The target was a bacterial 5-carboxymethyl-2-hydroxymuconate isomerase. Its site consisted mainly of two helical stretches and a short piece of loop, faced by two helices of a 63-residue minibinder.

Target sequence: MPHLVIEYSANLVGFDPQTTLNHANQMLDAVGLFQEIDIKSRALACPVFQVGLADSGRGFMHARLALMPGRTPQQKSDVSQGLLHVLRQALPVLPQLHVQLSVELYELDASCYAKESMLGGEPMGN

Starting binder: NSEQEAEDEEEAEFRQKFIARIKRLIAKEYAKGGAKAPDVIFFKFILRFVEGILAAQRAKMAQ

All structures and outcomes here were computed, and none was measured in a lab. Each mutant was built on the best design so far and compared with it.

The first edit, E11H, replaced a glutamate in the binder's first helix that lay against target Q74. Predicted binding was weaker. The mutant could not be placed reliably on the target, so its contacts offered no explanation.

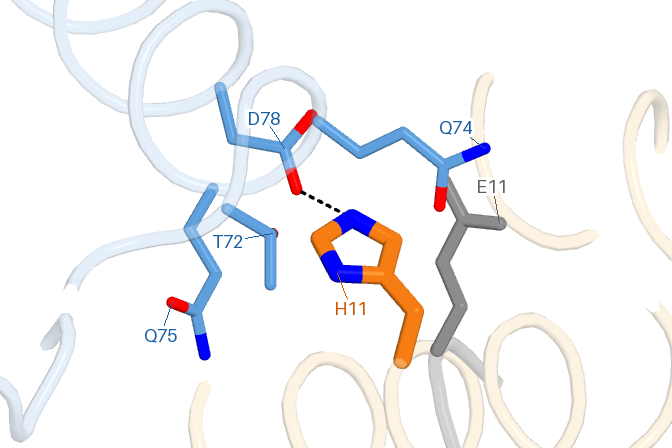
E11H near target Q74, Q75 and D78, with the old side chain in gray, the new one in orange and target residues in blue. Throughout, dashed lines are the polar contacts of just the one model drawn; a bond that most other predictions lack is treated as absent in the text.

F18V shrank a first-helix side chain resting on target A30 and V31. This was predicted to destabilize the complex. The pose was uncertain, but valine was plausibly too short to cover that nonpolar patch.

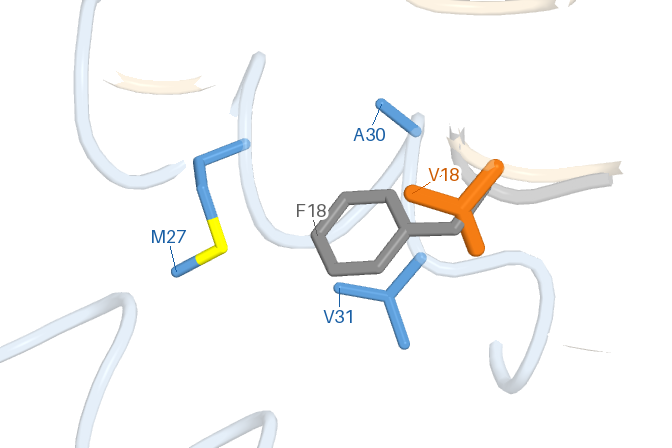
F18V, laid onto the earlier design's pose, with target M27, A30 and V31.

In the second helix, F42Y added a hydroxyl to a ring touching target H23, V86 and Q89. Predicted binding was about the same, and phenylalanine stayed. Tyrosine kept those neighbors, while binder L25 picked up target Q26. The shared ring probably did the work.

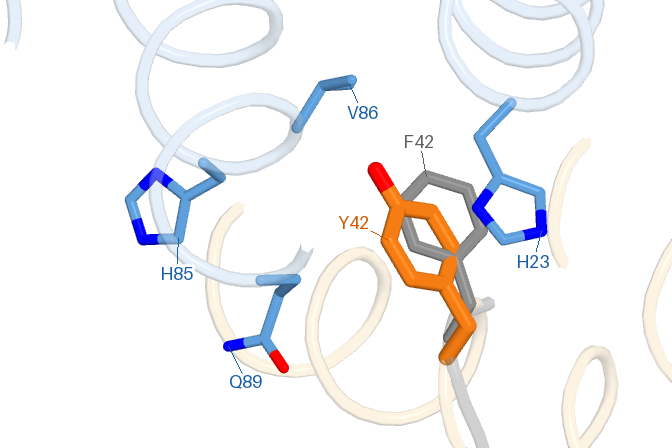
F42Y beside target H23, V86 and Q89.

F49D put an acid where a second-helix ring had covered target Q81, G82 and H85. Predicted binding weakened, and no dependable pose emerged. Glycine leaves room on a helix surface for a large side chain, and a short, charged aspartate would likely fill it poorly.

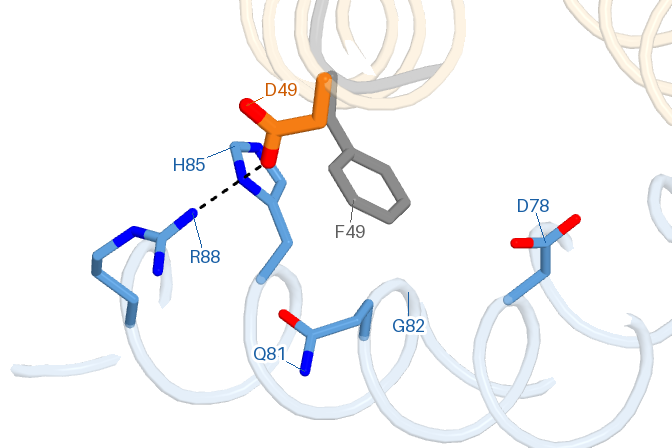
F49D with target Q81, G82 and H85.

I46L swapped isomers at a second-helix position contacting target H85. It was predicted to stabilize the complex and was carried forward. Leucine kept H85 and also reached target M27, although binder F45 lost touch with H85. Branching farther from the backbone apparently let it span both target helices.

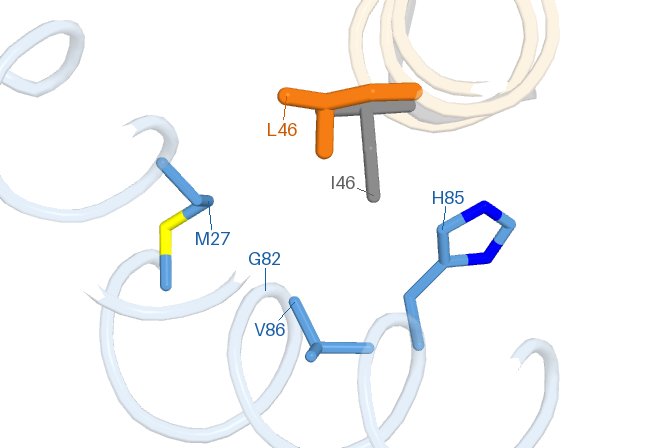
I46L among target M27, H85 and V86.

R15L/I53R removed an arginine that leaned on target D78 and formed a salt bridge with it, and replaced a second-helix isoleucine that only grazed D78. Predicted binding was much stronger, and both edits were kept. L15 hardly reached the aspartate, but R53 formed a salt bridge with it, lay along target D78 and Q81, and hydrogen-bonded to target S77. Arginine seemed better placed here, though neither edit was tested alone. Binder E11 now sat near the like-charged D78.

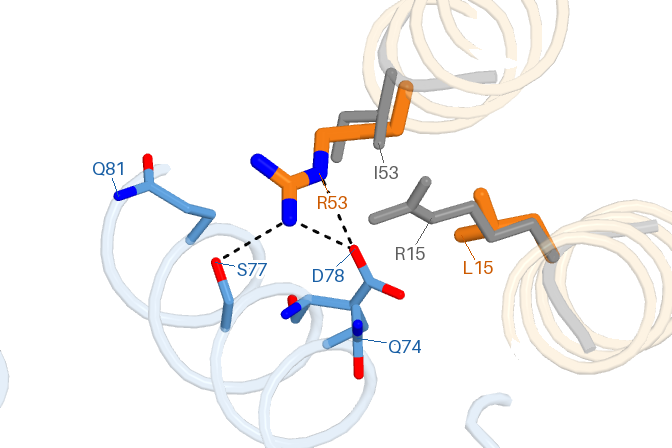
R15L/I53R around target S77, D78 and Q81.

F14I took out a first-helix ring nestled among target V31, L33, Q75 and D78. The edit was predicted to destabilize the complex severely. With no trustworthy pose, the reason remained a guess: isoleucine may have lacked the breadth to join these surfaces.

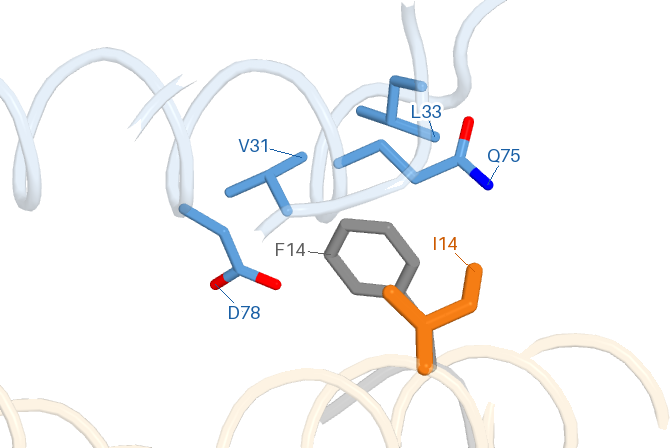
F14I with target V31, L33, Q75 and D78.

E11H was tried again, with the glutamate now both touching target Q74 and lying close to D78. Predicted binding was stronger, so histidine was retained. It contacted both residues and hydrogen-bonded to D78, probably turning a repulsion into an attraction. The same edit had lost in the starting design, so its value depended on the rest of the binder.

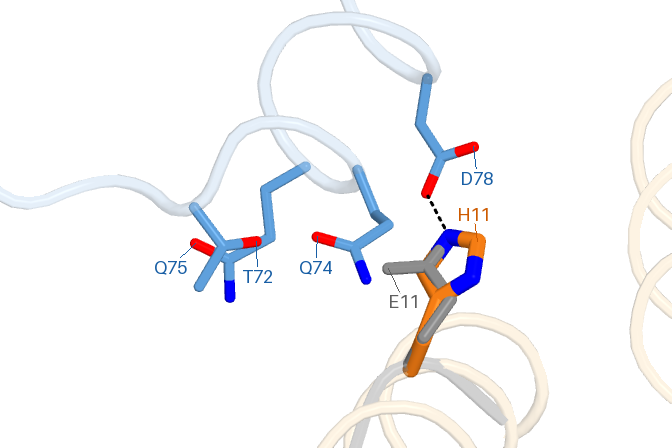
E11H alongside target Q74, Q75 and D78.

F14H changed the ring that sat against target V31, L33, Q75 and D78. The mutant had weaker predicted binding. Histidine lost D78 but held the others. A flat ring may have preserved some fit, while being too small and polar to match phenylalanine.

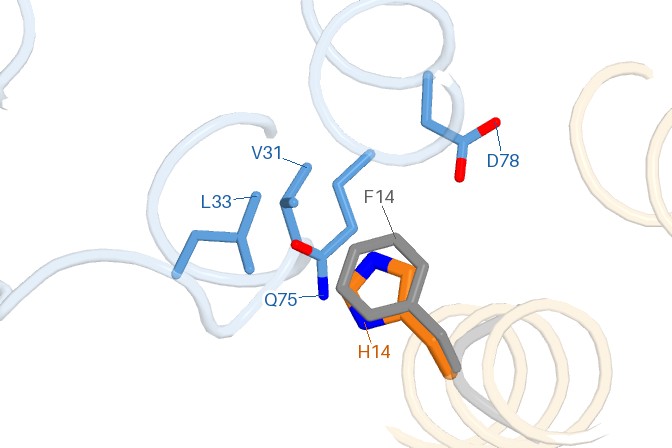
F14H among target V31, L33, Q75 and D78.

H11T replaced the histidine that touched target Q74 and hydrogen-bonded to D78. Predicted binding became far weaker. Threonine reached only Q74, and binder R53 lost its hydrogen bond to target S77 and its packing against D78 and Q81. Being neutral was evidently not enough, and histidine may have helped organize this whole polar cluster.

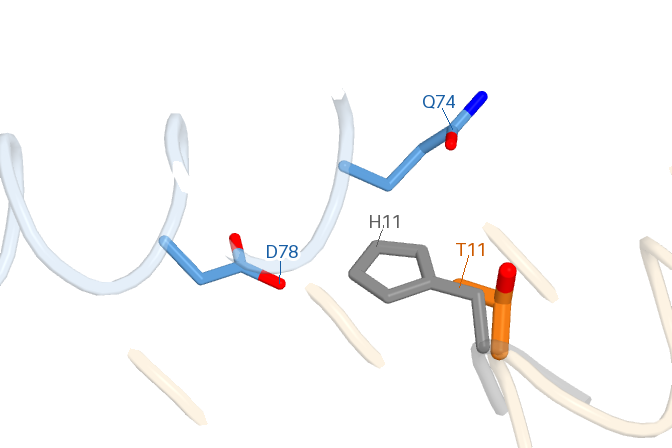
H11T next to target Q74 and D78.

F14M/R53Q altered both the ring on target V31, L33, Q75 and D78 and the arginine engaging target S77, D78 and Q81. Together they were predicted to destabilize the complex greatly. Methionine retained only D78, and glutamine found no lasting partner. Lost nonpolar packing and the lost salt bridge could both have contributed.

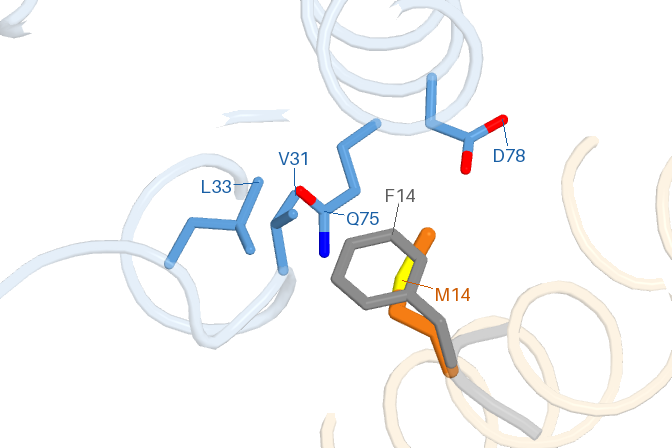
F14M with target V31, L33, Q75 and D78.

E29Q neutralized a first-helix residue with no consistent target contact. Predicted binding was essentially unchanged, and the edit was not kept. Glutamine merely brushed target Q26, suggesting a peripheral position.

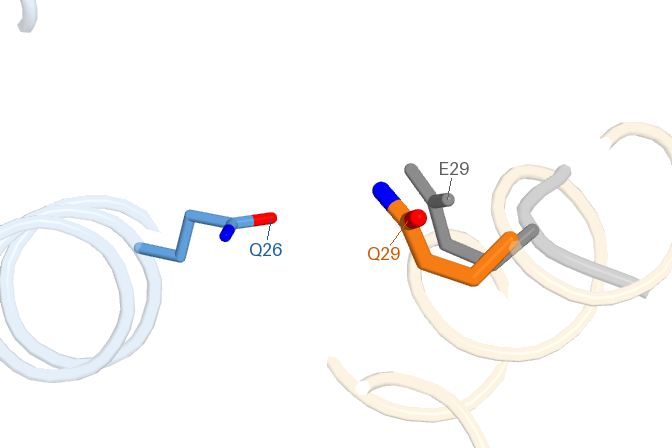
E29Q near target Q26.

F43L exchanged a second-helix ring lying on target Q26 for leucine. The edit was predicted to stabilize the complex and joined the best design so far. Leucine still touched Q26, which also gained packing from binder L25 and a hydrogen bond from binder D39. Binder R21 reached target G32 but lost a hydrogen bond to the backbone of A30. The smaller side chain perhaps let its neighbors settle closer.

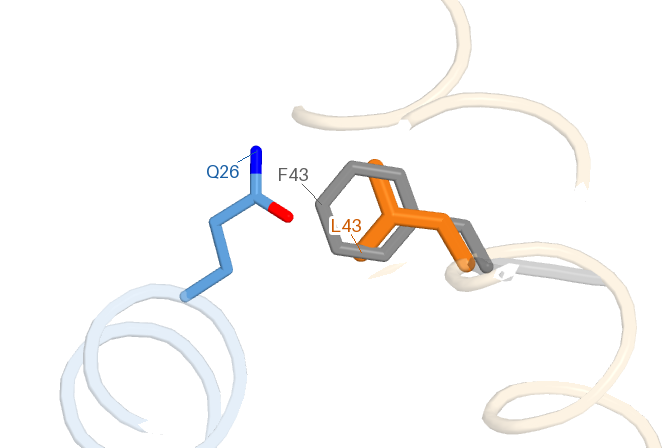
F43L beside target Q26.

L15R/F18V changed a leucine that skimmed target D78 and a ring now covering target M27, A30 and V31. Predicted binding was weaker. R15 regained its salt bridge, but V18 held only V31. Binder R53 lost its S77 hydrogen bond and D78 packing, and binder L25 shifted from target Q26 to A30. The earlier F18V result pointed to lost nonpolar coverage, though the arginines may also have competed for D78.

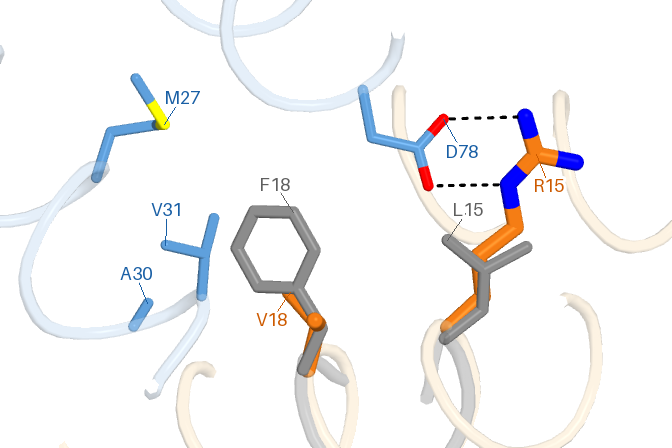
L15R/F18V with target M27, A30, V31 and D78.

D39P removed a second-helix aspartate that hydrogen-bonded to target H23 and Q26. Predicted binding hardly moved, and aspartate stayed. Proline made only glancing contact with both, while binder E29 gained a hydrogen bond to Q26 that may have compensated.

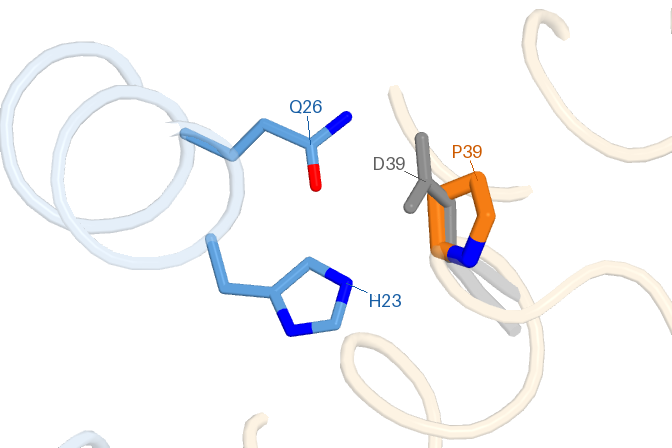
D39P near target H23 and Q26.

R21I replaced a first-helix arginine lying across target A30 and G32. This mutant was predicted to form a less stable complex. Isoleucine kept only A30, while binder L25 came away from target Q26 and binder L46 from target H85. Arginine's long reach toward the loop may have helped seat both binder helices.

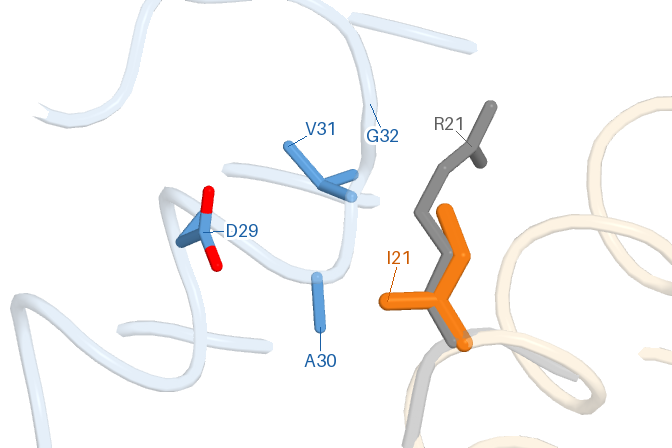
R21I with target A30, V31 and G32.

F45K/A56R put positive charges on the second helix, in place of a ring touching target Q89 and an alanine with no regular partner. Predicted binding was comparable, and neither edit was adopted. Lysine only grazed target H85 and Q89, and arginine made no persistent contact, so both positions probably mattered little.

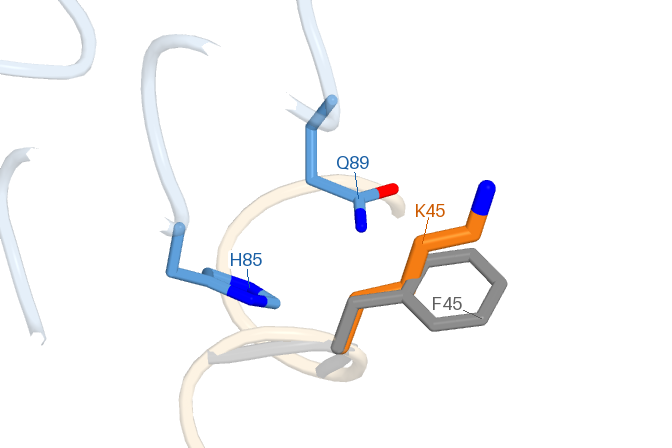
F45K beside target H85 and Q89.

The best design overall carried E11H/R15L/F43L/I46L/I53R. Its interface was modelled with confidence, and its predicted binding was much stronger than that of the start.

Final binder: NSEQEAEDEEHAEFLQKFIARIKRLIAKEYAKGGAKAPDVIFLKFLLRFVEGRLAAQRAKMAQ

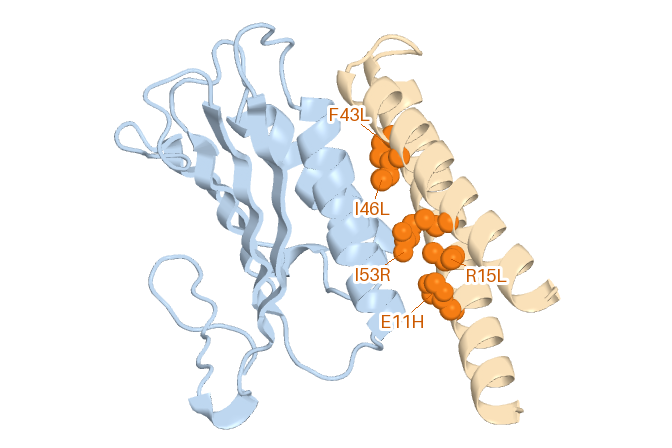
The whole final complex, with the target in pale blue, the binder in pale orange and side chains that differ from the start as orange spheres.

For this target, the predictions favored broad nonpolar coverage next to a polar cluster around target D78. On the binder, that meant phenylalanines at 14 and 18 over the patch around target V31, another at 49 against target Q81 and H85, and leucine at 46 spanning target M27 and H85. Leucine was preferred to phenylalanine at binder position 43, and arginine to isoleucine at 21, while either phenylalanine or tyrosine served at 42. Target D78 was best met by binder R53 and H11, with leucine at 15, and the histidine helped only after the edits at 15, 46 and 53 were in place. The predictions argued against smaller or more polar replacements at binder positions 14, 18 and 49, and against an acid or a short side chain at 11 once that cluster had formed. Binder positions 29, 39, 45 and 56 tolerated the edits tried, with no predicted gain.